A nanobody against a putative Se/S carrier protein

The starting design was a 125-residue nanobody set against the putative Se/S carrier protein-like domain-containing protein from Eubacteriales. Its CDR2 rested on a target helix, its CDR3 followed the adjoining loop and strand, and its CDR1 bridged helix and strand. All structures and binding effects were computed rather than measured.

Target sequence: MEKVFYVLFNNHENGLKLNSKLKENGLQSMISPTPRSLSKCCGISLIVEENELDEVRRVVEENDIEIITIESIERDINPNRDRYC

Starting binder, numbered sequentially along the chain: QVQLVESGGGLVQAGGSLRLSCAASGFLANILEMAWFRRAPGKEREFVAAIYSSSDRTYYADSVKGRFTISRDHAKNTVSLQMNSLRPEDTAVYYCAASEVFRPGNTDESYYKYWGQGTRVTVSA

Here is the predicted structure of the unmutated complex.
Amino acid sequence: MEKVFYVLFNNHENGLKLNSKLKENGLQSMISPTPRSLSKCCGISLIVEENELDEVRRVVEENDIEIITIESIERDINPNRDRYC
Amino acid sequence: QVQLVESGGGLVQAGGSLRLSCAASGFLANILEMAWFRRAPGKEREFVAAIYSSSDRTYYADSVKGRFTISRDHAKNTVSLQMNSLRPEDTAVYYCAASEVFRPGNTDESYYKYWGQGTRVTVSA
């Protein structure tokens, strides 16, 4: 099963700033609505790759970007098989 | 789901040194800061030192700067506090803490979600 990792923010500006900094560092990120299961207080989050988490934390810390947490949701994703059935 | 266990406390004479250790276990991927706090008898808990989880940047309370050093061993998931030139006013219970929140330069204990049970340090005159 696949885990999807989300970076959560108190405000939109920090999310946009981190997304830009991650792309500048060649890291994958995608702006996403925050899943209901993770938080009620943040509307926007970033999806990041599990194997890049150490570098994501480094970018956060080096750029002084405030975040609430990094959390995950477990998903069973098979888009090629299930999409056409 | 994060557990923190402190060790290394004890009795030491003024001017002496002591090294505290904090072993972290459980789900650590979302821990952004780790810190030491202390509570002296009859006083509120106060910030001592912090270290960022990935960059290893550190910051210290003014009262311990130059005498205490916080460090990490990434392989063992431990955070240490080297305490040199100890004074009787350093007598306290020392707590290891961990935060999922990243806020640059934060010293507010309310942002730390996970806490150890504490280890006692006594500095005799």

On the helix, target R57 and E61 made hydrogen bonds to the binder, while binder F102 lay where the helix met the loop. Each trial mutated the best design so far, called the parent sequence. All mutated positions belong to the binder.

Trial 1 introduced A29G/E100T. The backbone of A29 had hydrogen-bonded to target R57, and E100 had bonded to target T69 while lying near target E71. The variant was predicted to perform better than the start and became the parent sequence. Both bonds survived, binder F27 reached target F5, and the binder's I31 backbone bonded to target R57. Removing repulsion between the two glutamates probably helped, although glycine may also have let CDR1 settle.

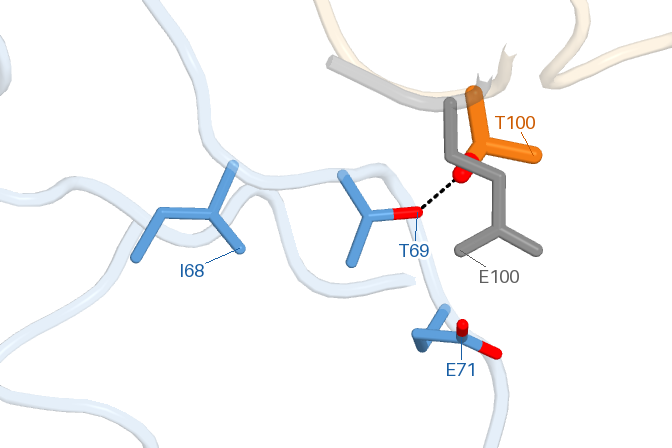
E100T beside target I68, T69 and E71, with the old side chain gray, the new one orange and target residues blue. Here and below, any dashes link polar atoms that lie close in one sampled model; only those that persist from model to model count as bonds in the text.

Trial 2 made S54Y/F102I/P104N. S54 had touched target R57, R58 and E61, and P104 target D64. F102 had nestled against target V60, E61, D64 and I65, pairing its backbone with that of target I67. Predicted binding was severely impaired. No reliable pose emerged, so the loss could not be assigned to one mutation.

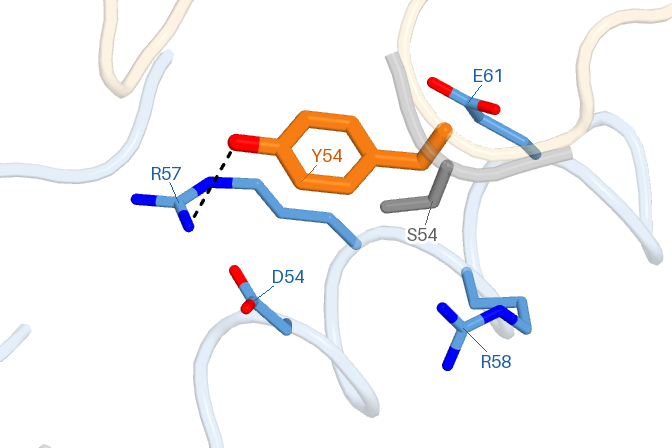
S54Y beside target D54, R57, R58 and E61.

In trial 3, F27E/N30I/S54D changed S54 again, along with the ring touching target F5 and the asparagine bonded to the backbone of target I70. This binder was expected to bind far less avidly than the parent sequence. Its placement was uncertain. Isoleucine cannot form the asparagine's side-chain bond, and two added carboxylates may have suited the largely acidic site poorly.

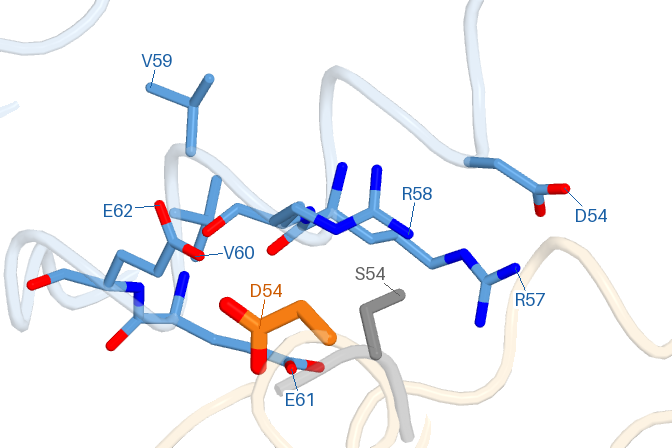
S54D overlaid on the parent pose, near target D54, R57, R58 and E61.

Trial 4, N30F/I31Q/F102H, altered residues bonded to target I70, R57 and I67, respectively. In the prediction it performed far worse than the parent sequence. No convincing complex formed, perhaps because position 30 lost its polar group while position 102 became less hydrophobic.

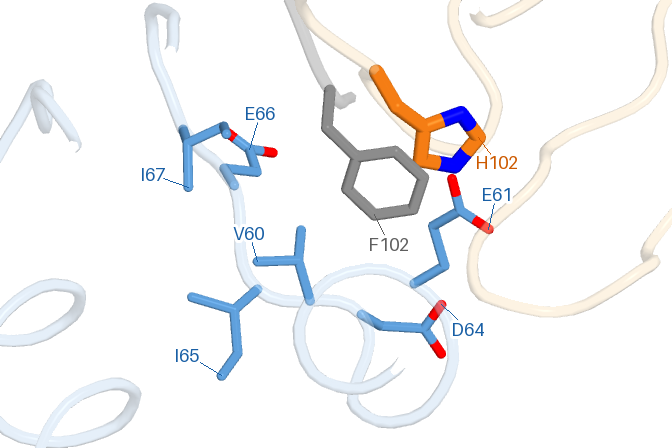
F102H overlaid on the parent pose, near target V60, E61, D64 and I67.

Trial 5 paired L28Y/F102V, replacing a leucine that only grazed target R57 and the ring beside target V60. Computed binding was greatly weakened, with no dependable pose. Valine may have been too short to span helix and loop, though its effect was not isolated.

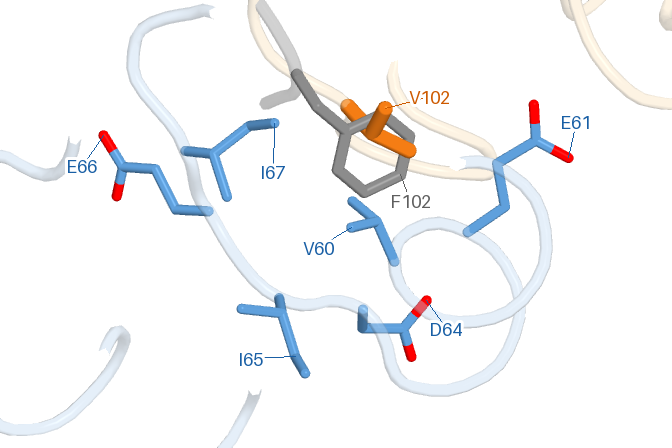
F102V beside target V60, E61, D64 and I65.

Trial 6 combined L32F/S54A/F102S. L32 had contacted target R57, E61 and I67, with S54 on the helix and F102 at its end. The binder was predicted to bind less avidly than the parent sequence. F32 additionally reached target V60 and I70, and A54 stayed on the helix, but S102 scarcely met the target and binder T100 lost its bond to target T69. The new ring at 32 may have partly compensated for the one removed at 102.

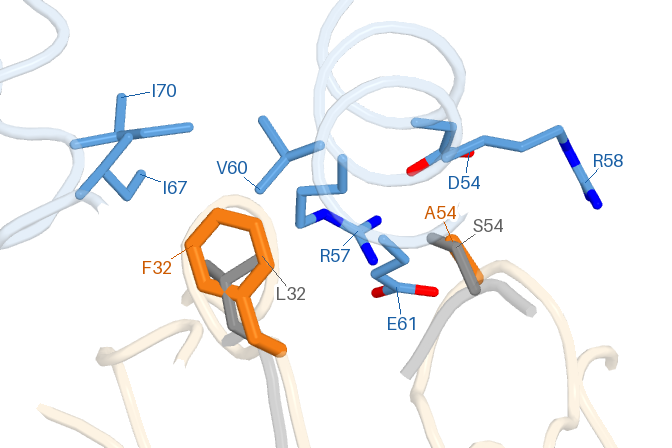
L32F and S54A among target R57, R58, V60, E61, I67 and I70.

Trial 7 made R57G/F102V. The binder's R57 had bonded to the backbone of target E61 and formed a salt bridge with target D64, two residues that F102 also touched. The modelled variant performed much worse than the parent sequence and could not be placed reliably. Removing both side chains plausibly left this patch unsupported.

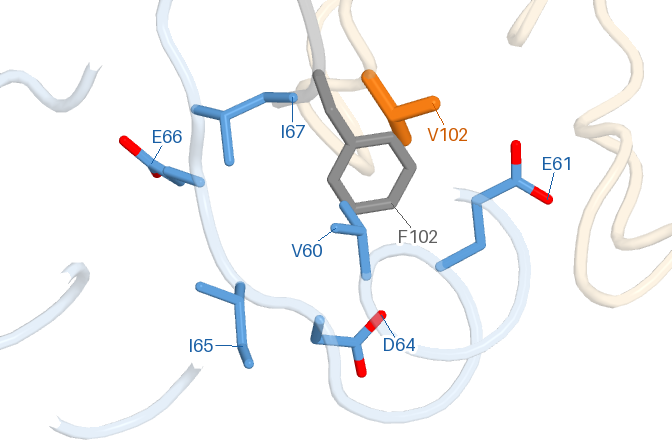
F102V overlaid on the parent pose, near target V60, E61 and D64.

Trial 8, N30M/I31W, replaced neighbors bonded to target I70 and R57. Binding was predicted to be strongly impaired, and the pose was unresolved. Loss of the asparagine's bond or crowding by tryptophan could have been responsible.

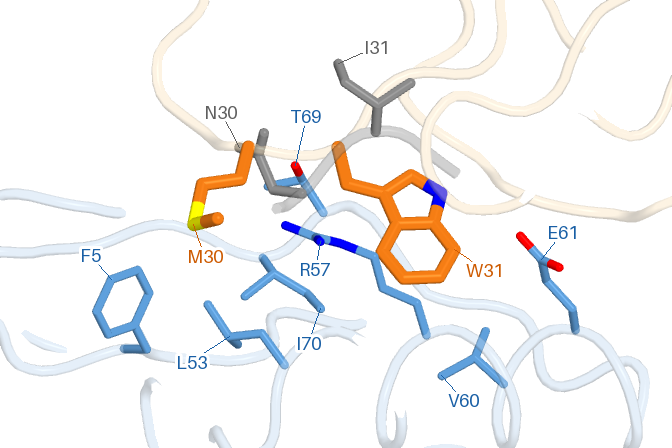
N30M and I31W near target F5, L53, R57 and I70.

Trial 9 introduced L32G/Y52L. Both original residues had leaned on target E61, and L32 also on target R57 and I67. The binder was expected to bind much less avidly than the parent sequence. It had no clear pose, possibly because the smaller side chains covered too little of the helix.

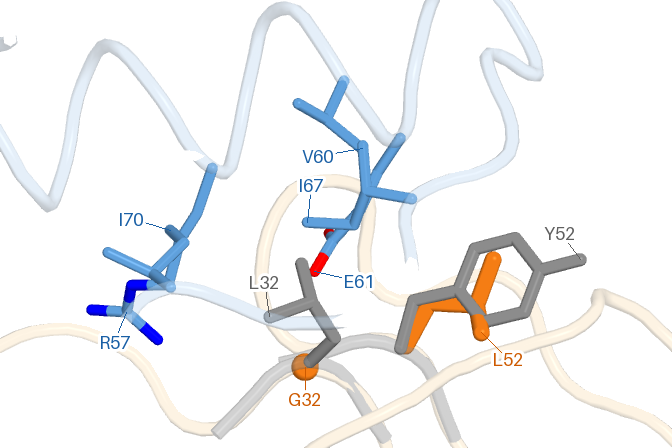
L32G and Y52L overlaid on the parent pose, near target R57, E61 and I67.

Trial 10 combined M34I/T100Q/Y111D. Only T100, bonded to target T69, had made steady contact. The variant was predicted to outperform the parent sequence, and all three mutations were carried forward. Q100 bonded to target T69, E71 and the I70 backbone. Binder S53 added bonds to target R57 and E61, and binder R103 met target E66. Glutamine's long, neutral amide probably suited the strand, while the contacts revealed no role for the other two mutations.

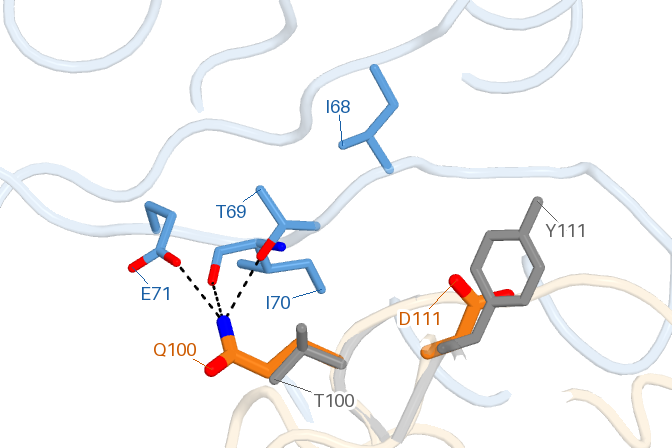
T100Q and Y111D, shown with target I68, T69, I70 and E71.

Trial 11 made S55T/V101S. S55 had hydrogen-bonded to target E61, whereas V101 had only brushed target I67 and I68. Predicted binding improved, and this variant became the parent sequence. T55 kept its bonds and added packing against target E61, and S101 bonded to the backbone of target I68. Binder F27 and L32 reached target L53 and V60, respectively, and binder K113 formed a salt bridge with target E71, although binder F102 left target I65. The added methyl, the new hydroxyl or both may have tightened the fit.

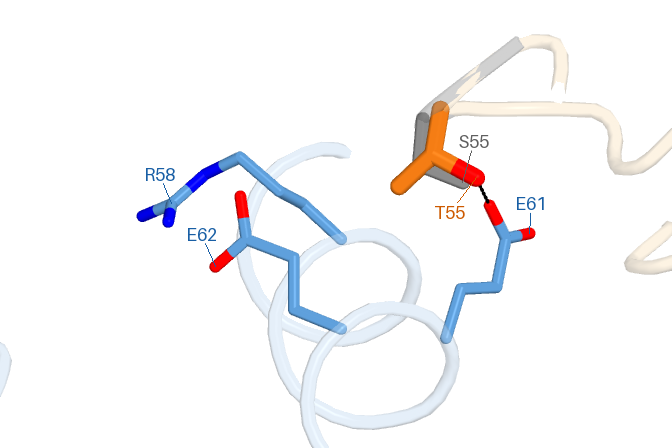
S55T beside target R58, E61 and E62.

Trial 12, S53M/F102M, replaced a hydroxyl bonded to target R57 and E61 and the ring against target V60, E61 and D64. The binder was expected to bind less avidly than the parent sequence. Both positions kept their backbone bonds, but M53 lacked the side-chain bonds and M102 no longer touched target D64. Either loss could explain the decline.

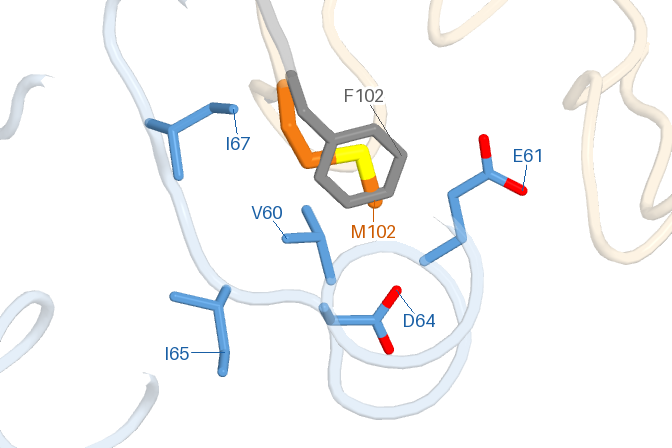
F102M beside target V60, E61, D64 and I67.

In trial 13, N30F/Q100E/S101V changed three residues that had bonded along the target strand from I68 to E71. Its computed performance fell far below that of the parent sequence. F30 lay against target F5, L53, I70 and E71, but E100 bonded only to target T69, and V101 hardly made contact. The added packing apparently could not offset the lost bonds to the strand's backbone and the return of a negative charge.

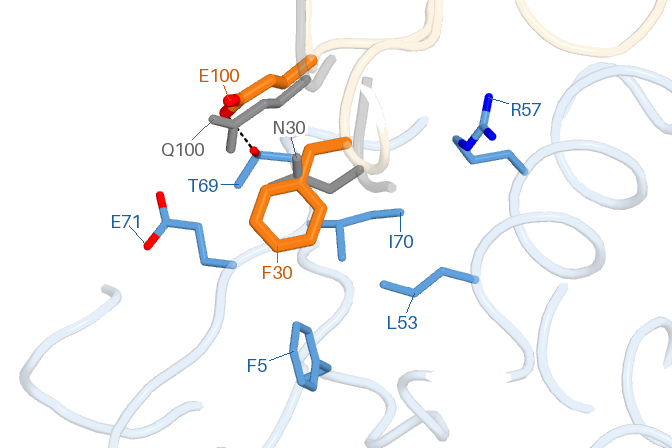
Q100E and N30F near target F5, L53, T69, I70 and E71.

Trial 14 paired S54I/F102Y, at positions resting on target R57 and R58 and on target V60, E61 and D64. Predicted binding was essentially preserved, and the parent sequence was retained. I54 added packing on target E61. Y102 kept the ring's contacts, reached target I65, and bonded to target D64 and the E61 backbone, while binder P104 lost its contact. Tyrosine thus appeared to be an adequate substitute, although the extra bonds brought no clear gain.

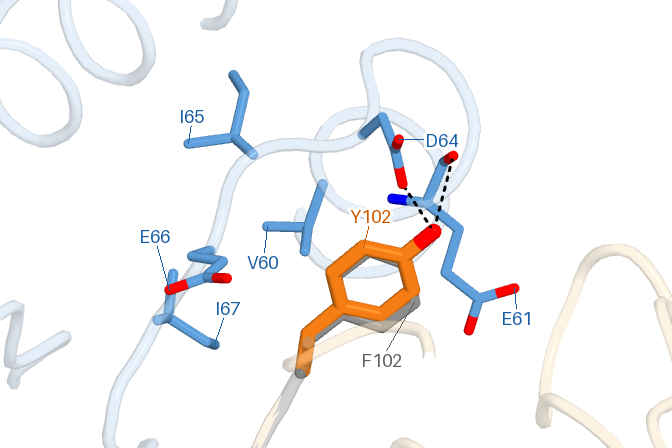
F102Y beside target V60, E61, D64 and I65.

Trial 15 introduced G29L/S101R. The G29 backbone had bonded to target R57, and the S101 hydroxyl to target I68. The binder was predicted to bind far less avidly than the parent sequence. No trustworthy pose was found, suggesting that at least one site lacked room for a long side chain.

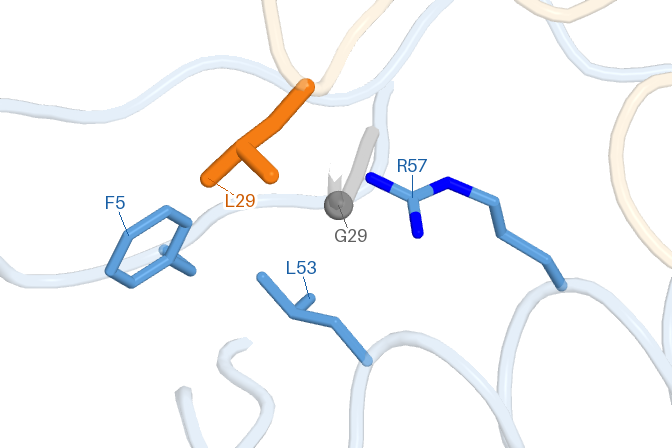
G29L near target F5, L53 and R57.

Trial 16 made I31R/S54Y. I31 now only skimmed target R57, while S54 lay against target R57 and R58. The modelled variant performed far worse than the parent sequence and had no settled pose. Arginine may have been repelled by target R57, or tyrosine, also present in trial 2, may have been too large where isoleucine had fitted.

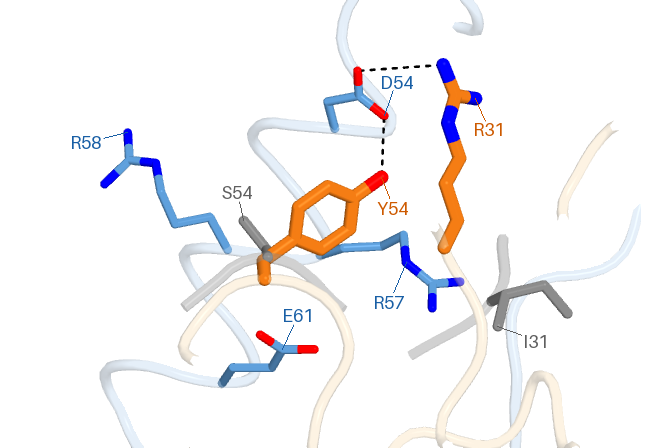
S54Y and I31R near target D54, R57, R58 and E61.

Trial 17, N30Y/S53R, replaced the asparagine bonded to target I70 and the serine bonded to target R57 and E61. Computed binding was impaired. Y30 touched target F5 and I70 without the hydrogen bond, and binder R53 sat close to target R57. Lost bonds and repulsion between the arginines were the likely causes.

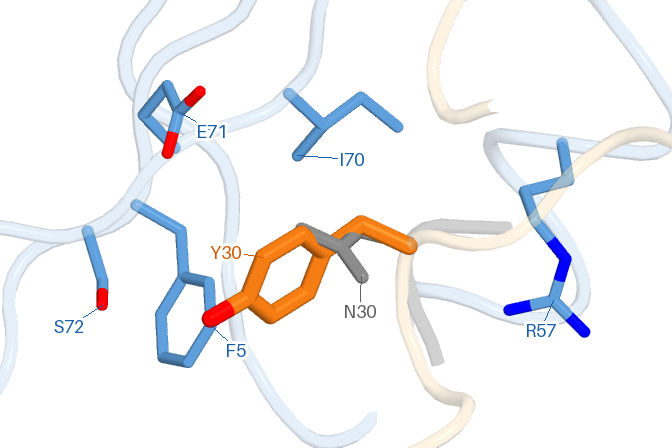
N30Y near target F5, R57, I70 and E71.

The best design was that of trial 11, which carried A29G/M34I/S55T/E100Q/V101S/Y111D relative to the start. It was predicted to bind far better than the starting design, with a confidently modelled interface.

Final sequence: QVQLVESGGGLVQAGGSLRLSCAASGFLGNILEIAWFRRAPGKEREFVAAIYSSTDRTYYADSVKGRFTISRDHAKNTVSLQMNSLRPEDTAVYYCAASQSFRPGNTDESDYKYWGQGTRVTVSA

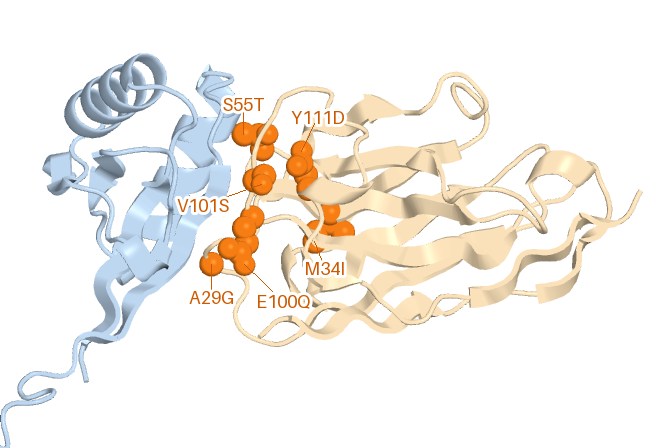
The final complex, with the target pale blue, the binder pale orange and side chains that differ from the start as orange spheres.

Overall, the predictions favored a binder that met the target strand with neutral hydrogen-bonding side chains: N30, Q100 and S101. Around target R57 and E61 on the helix, they favored small hydroxyl residues at binder positions 53 and 55, supported by packing from binder L32 and Y52. Where helix met loop, phenylalanine or tyrosine served at binder position 102. Binder F27 covered target F5 and L53, and binder R57 and K113 paired with target D64 and E71.

Because mutations always came in groups, the preferences at single positions remain inferences. The predictions argued against hydrophobic or aromatic replacements for binder N30, a negative charge at 100, long side chains at 29, 53 or 101, tyrosine at 54, and smaller side chains at 102. Added bulk did not appear to make up for lost hydrogen bonds to the target's backbone.